# Fitting a Helical Minibinder to a C39 Family Peptidase

This site on a C39 family peptidase from Devosia poses a problem of mixed chemistry. It consists mostly of loops, where acidic and basic side chains lie among exposed aromatic rings and backbone groups, and a 93-residue helical minibinder has to accommodate them together. Nothing here has been assayed: all structures and binding effects are a model's predictions.

Target sequence: MTAPTAAFALRFITQRPREDGCGGVVLQMLTERPFDEIMARIGWGENDLRRSTWDDLIRILGEDGWQFGTPVECTSWDEVRGIAIVHVHDDHFMLYDAENAVFYDPFEFEGPQATSKRIPMRYLTVARPTTA

Starting binder sequence: SELLRRFEEELEKVEEFQNEVLEEIRELKEFKEKHGEDDEFKERYLKISSRFHKVMRLINRVLNRVEKKTGDEELLERGEEMYMEFRYELKAL

Folding the sequences together gives this model.
């Protein structure tokens, strides 16, 4: 039995009380690392409510060998390509799998969704590292 | 203890703010039932969403401090229920 290819469904993770910031959860869903590890790498302070920035997300993905270009402005979900980190209104980060049209929003309770009320503003398509 | 009492008072103040926003959510839901999602609804939703996220951050701040400074399970459970109920209400809108 051969291993699946890299393009596969993400494991949905909802943000929980005291887990400050959707950006950390987005990284959790992509990297499958524990939230506490992600928090330490971002450098959030004890009672800090600062949200993750694009620079934080890009730095950590780069450290984990992910491949990406630069964030791209957009006005609609139809512009988004591949599996992407998407910055939406209210300074919120989520994931969108444009190939399967599946929204992974940490604010949702039940799981991935077929639709979103969010207004996308900027996206970054990301790809898992490949071997040599 | 005096520290626990201070956190309880802080959470009660956040709850008052939460109740204000919950009333705004209820009013907007009634508006939506009568008028649909017109431009006025969309404008009001964005304003409520902003205030909603402010309350969520305040709840999280209190809970993080309670956990670290006291570990009091009863107060943590109360604040987590506040957080989850509030989040459900916005999603229902």

Every substitution is in the binder. Each design is made from, and compared with, the baseline, meaning the best design so far.

## 1. R65T

R65, in helix 2, only grazes target N47. What happens when it becomes threonine?

The design ranks about the same, so the baseline stays. T65 makes no lasting contact, which suggests that the arginine contributes little here.

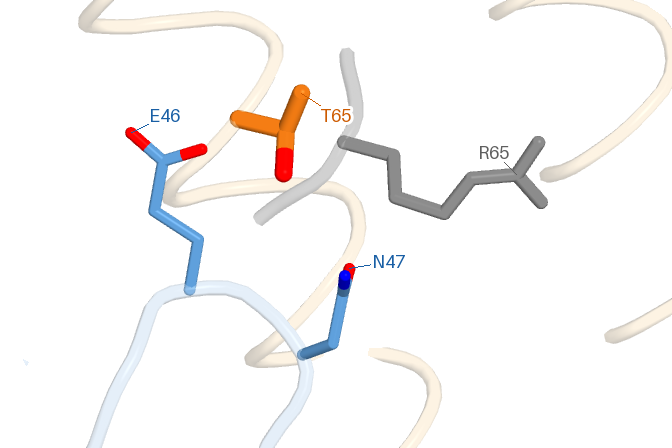
R65T near target E46 and N47, with the old side chain gray, the new one orange and target residues blue. Throughout, dashed lines are the polar contacts of just the one model drawn; the discussion ignores those that don't recur across predictions.

## 2. R87M

In helix 3, R87 hydrogen-bonds to target T14 and the backbones of Q15, P106 and F107, and rests against Q15, F107 and F109. How does methionine compare?

Predicted binding is far weaker, and R87 is kept. The binder can no longer be placed reliably, probably because methionine cannot donate the hydrogen bonds that anchor it.

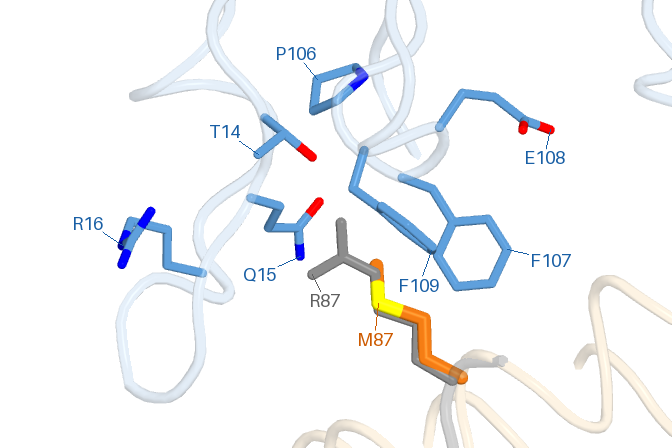
R87M among target T14, Q15, P106, F107 and F109.

## 3. Y88F

Y88, in helix 3, lies against target F109. What does removing its hydroxyl do?

The ranking is essentially unchanged, and Y88 stays. F88 still meets F109, so the ring seems sufficient. Elsewhere, a hydrogen bond to target D90 shifts from binder S49 to S50.

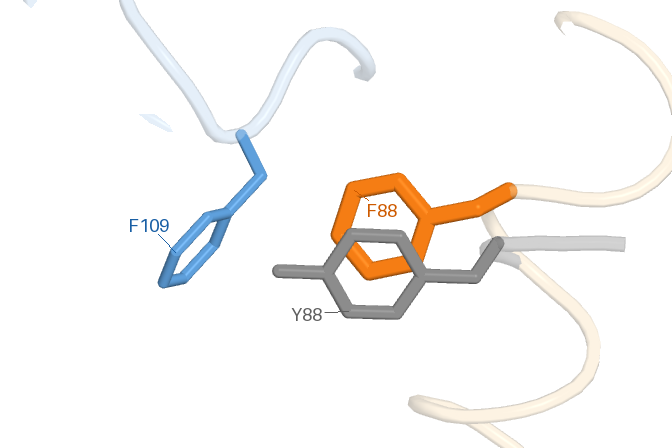
Y88F beside target F109.

## 4. K68Y

K68, in helix 2, leans on target E46. How does tyrosine fare there?

This design ranks higher and becomes the baseline. Y68 still touches E46, while binder R57 gains a salt bridge to target D91, and binder N64 and Y83 gain hydrogen bonds to target R50 and D20, respectively. The benefit may come from this wider settling of the interface.

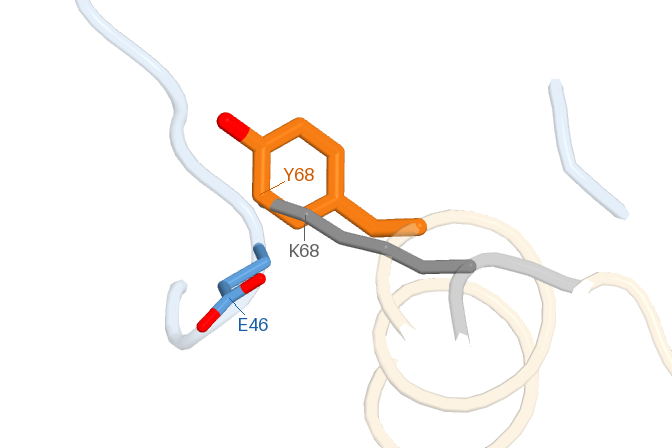
K68Y beside target E46.

## 5. M56F and K91L

M56, in helix 2, brushes target F107. K91, in helix 3, forms a salt bridge with target E108 and touches F109. What follows from substituting phenylalanine and leucine, respectively?

The modelled interaction gets stronger, and both substitutions are carried forward. F56 sits against target F107, and L91 contacts F107, E108 and F109. Covering the exposed rings plausibly outweighs the lost salt bridge, though neither substitution can be credited alone.

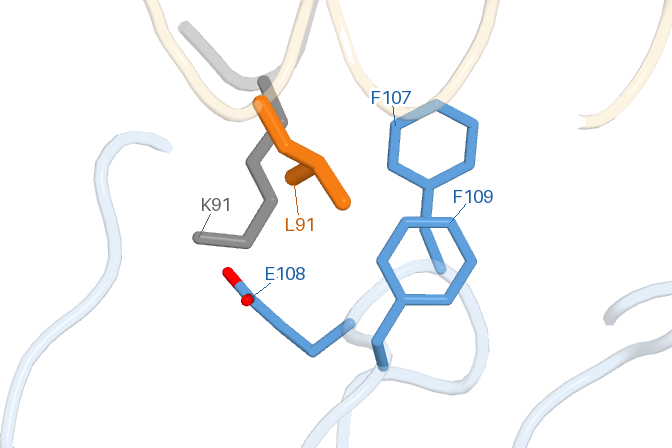
K91L with target F107, E108 and F109.

## 6. R57Y

In the current baseline, R57 of helix 2 lies against target R51, another positive residue. What is the effect of an uncharged tyrosine?

The design ranks far lower and is set aside. Y57 meets target L49, while binder F52 loses target F107 and binder L91 loses target E108. Arginine's ability to pair with target D91, seen in design 4, may matter more than any repulsion.

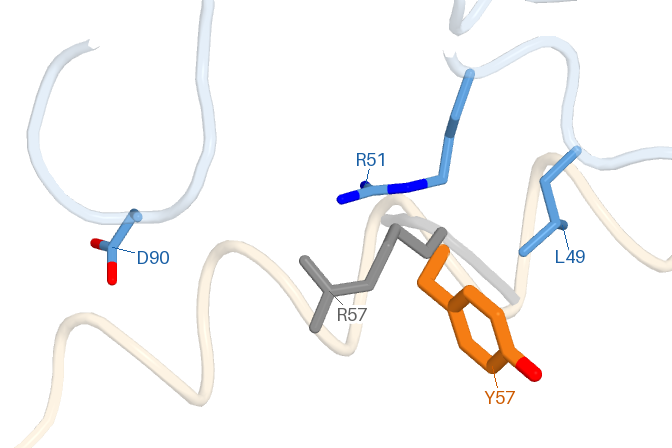
R57Y near target L49, R51 and D90.

## 7. E67M and L91F

E67, in helix 2, contacts target R18, and L91 spans target F107, E108 and F109. How do methionine at 67 and phenylalanine at 91 compare?

They make a poorer predicted binder, and neither is kept. M67 only skims target R50. F91 keeps leucine's partners, but binder F52 loses target F107. Either the lost acid near R18 or the bulkier ring could be responsible.

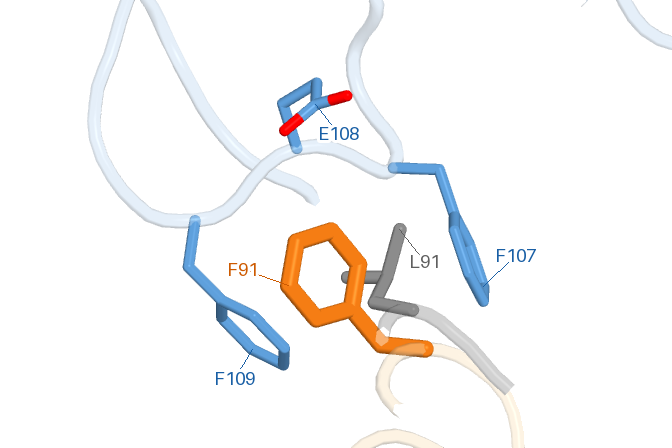
L91F with target F107, E108 and F109.

## 8. N64D

N64, in helix 2, hydrogen-bonds to target R50. What happens when this amide becomes an acid?

Predicted binding is much weaker, so N64 remains. D64 forms salt bridges with target R18 and R50, while binder E67 loses R18 and binder R61 loses target L49. The new charge may draw the arginines out of a better arrangement, though the contacts do not readily explain so large a drop.

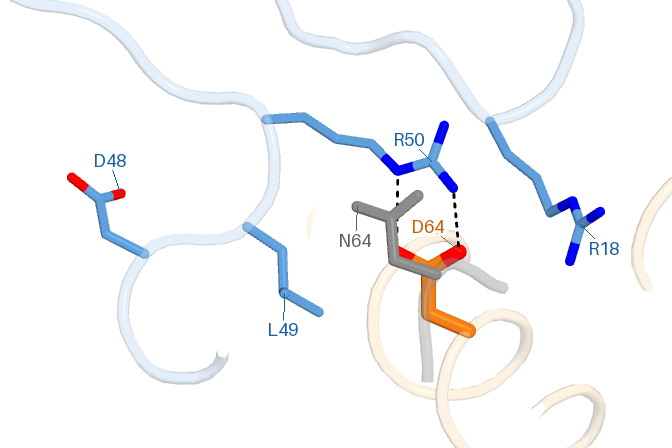
N64D among target R18, D48, L49 and R50.

## 9. R61Y

R61, in helix 2, rests on target L49. How does a tyrosine ring do in its place?

It ranks far worse, leaving the baseline unchanged. Y61 still touches L49, and binder F52 loses target F107. A rigid ring may fit less easily than a flexible arginine, but the local contact offers no clear explanation.

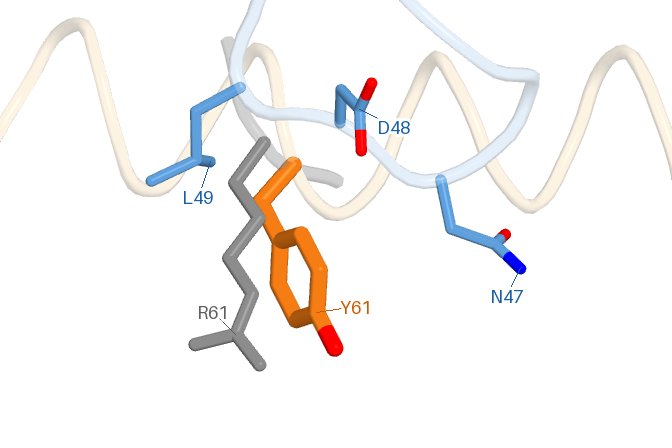
R61Y near target N47, D48 and L49.

## 10. L46T and R65Y

In helix 2, L46 touches target H89 and I119, while R65 has no stable partner. What comes of threonine at 46 and tyrosine at 65?

The modelled interaction gets weaker, and both are dropped. T46 touches target H89 and D90 but misses I119, Y65 finds no partner, and binder F56 loses target F107. Since position 65 tolerates threonine, the loss of leucine's nonpolar reach is the likelier cause, though it is not isolated.

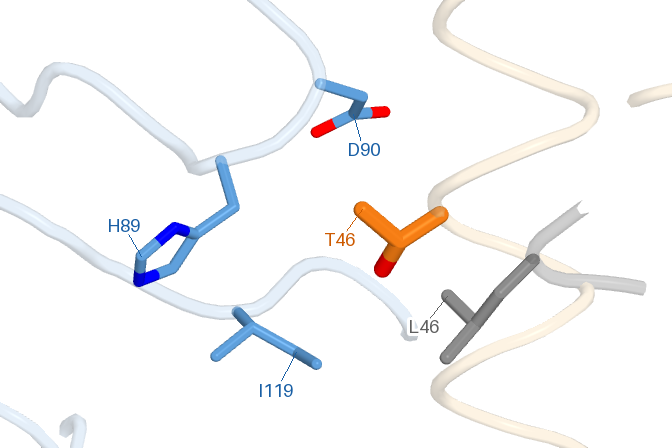
L46T with target H89, D90 and I119.

## 11. F52Y

F52, in helix 2, sits against target F107. What does adding a hydroxyl do?

The result is a far poorer predicted binder, and F52 stays. Y52 has no persistent target contact, and binder R87 no longer rests against target Q15. The hydroxyl may be too bulky or too polar for this spot.

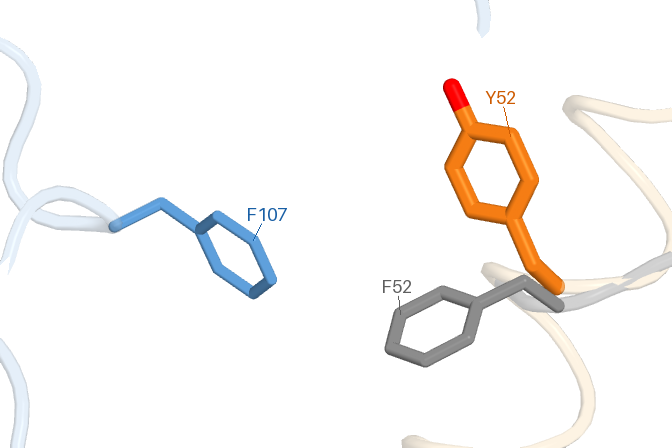
F52Y beside target F107.

## 12. R87N

R87 ties target T14 and Q15 to the loop carrying P106, F107 and F109. How does asparagine, also a hydrogen-bond donor, compare?

The design ranks far lower and is discarded. As with methionine, no dependable bound arrangement emerges. The two results suggest that the position needs both arginine's length and its guanidinium group.

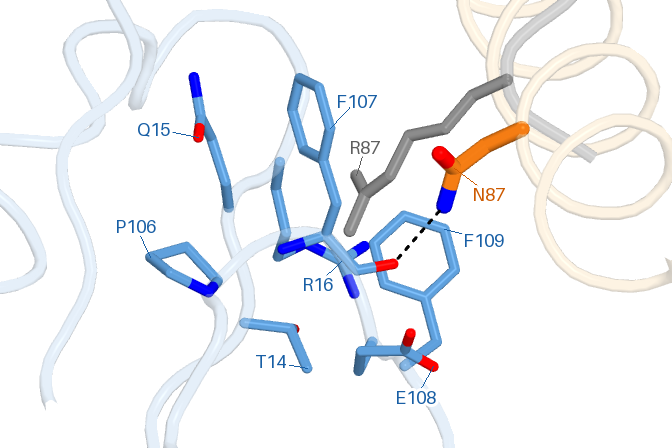
R87N among target T14, Q15, P106, F107 and F109.

## 13. L63I

L63, in helix 2, makes only glancing contact with target P17. What happens with its isomer, isoleucine?

Predicted binding is stronger, making this the new baseline. I63 merely grazes target R18, but binder R57 gains a hydrogen bond to the backbone of target D90. The effect is probably indirect, perhaps through how the helix sits.

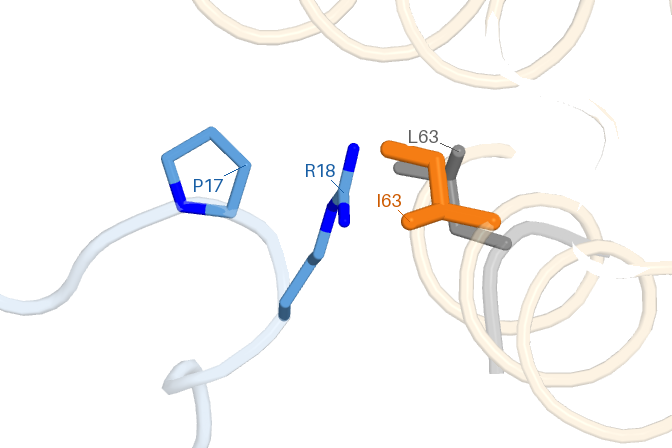
L63I near target P17 and R18.

## 14. N60Y and E67Q

In helix 2, N60 touches and hydrogen-bonds to target D20, and E67 lies along target R18. What do tyrosine at 60 and glutamine at 67 bring?

The modelled interaction gets much weaker, and the baseline holds. Y60 contacts target L49 and R50 instead of D20, and Q67 scarcely reaches R18. Binder Y45, F52 and R57 also lose contacts, suggesting a disturbance along the helix.

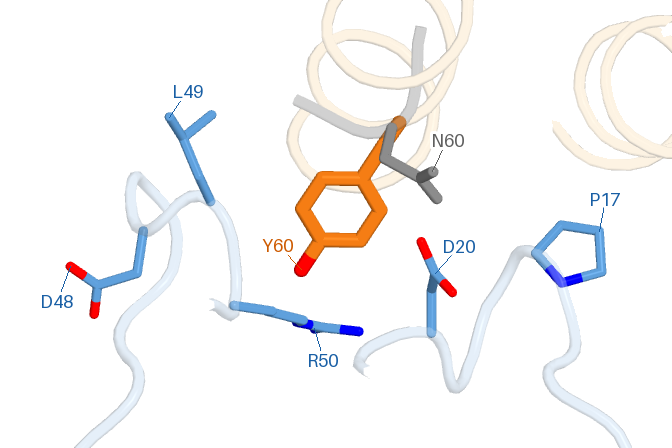
N60Y among target D20, L49 and R50.

## 15. E67Q and L76K

E67 and, in helix 3, L76 both touch target R18. How does the binder fare with glutamine at 67 and lysine at 76?

It ranks worse, so neither is adopted. Q67 hardly meets R18, K76 has no stable partner, and binder N64 switches its hydrogen bond from target R50 to R18. Binder N60 also loses target D20. A more positive surface probably suits R18 less well. The steeper fall in design 14, which shares E67Q, hints that N60Y carries its own cost.

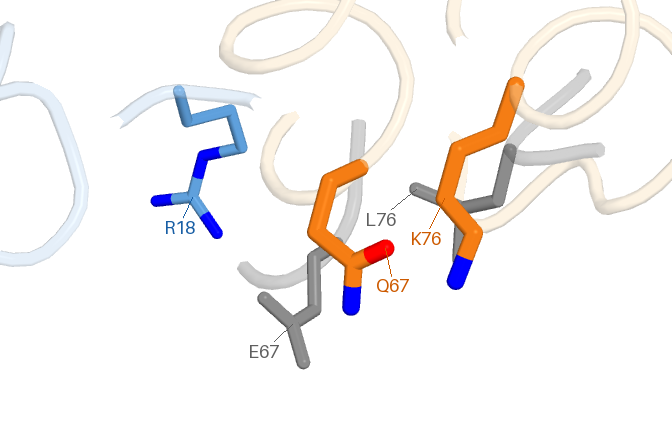
E67Q and L76K around target R18.

## 16. R57Y and N64I

R57 now hydrogen-bonds to the backbones of target D90 and D91 and forms a salt bridge with D91. N64 hydrogen-bonds to target R50 and the D48 backbone. What results from tyrosine at 57 and isoleucine at 64?

Predicted binding is far weaker, and both are left behind. Y57 rests on target L49 and I64 on R50, without those polar bonds. Simple packing seems a poor replacement, although R57Y alone causes a large drop, leaving the share of N64I uncertain.

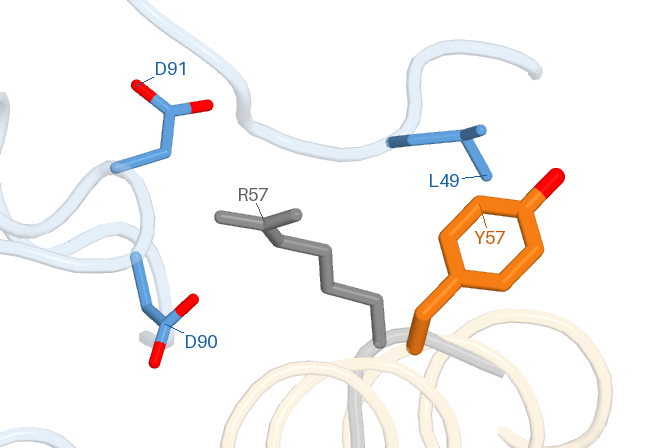
R57Y near target L49, D90 and D91.

## What this target wants

The best overall is design 13, carrying M56F, L63I, K68Y and K91L. It ranks far higher than the start, with a confidently predicted interface.

Final binder sequence: SELLRRFEEELEKVEEFQNEVLEEIRELKEFKEKHGEDDEFKERYLKISSRFHKVFRLINRVINRVEYKTGDEELLERGEEMYMEFRYELLAL

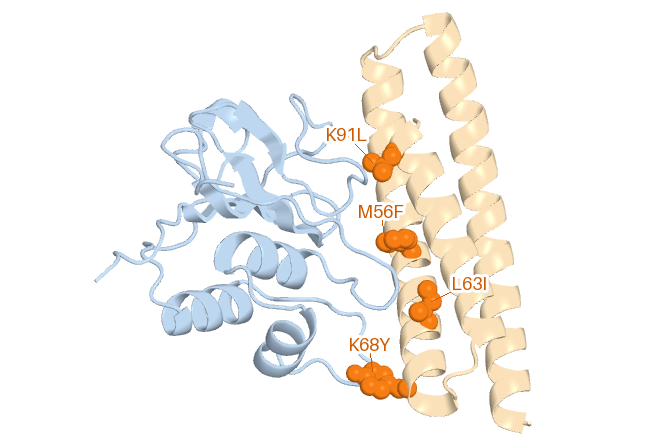
The final complex, with the target pale blue, the binder pale orange and the substituted side chains as orange spheres.

The predictions favor arginine at binder position 87, bonded to target T14 and nearby backbone. Around target F107 and F109, they favor nonpolar cover: phenylalanine at 52, and F56 together with L91. Either tyrosine or phenylalanine serves at 88.

Along helix 2, they favor specific polar partners: R57 for target D90 and D91, a neutral N64 for target D48 and R50, and probably N60 for target D20. R61, I63 and Y68 are also preferred, for less obvious reasons. Support for L46 near target I119, and for E67 and L76 near target R18, comes only from paired substitutions.

The models disfavor methionine or asparagine at 87, aspartate at 64 despite its salt bridges, and tyrosine at 52, 57, 61 and probably 60.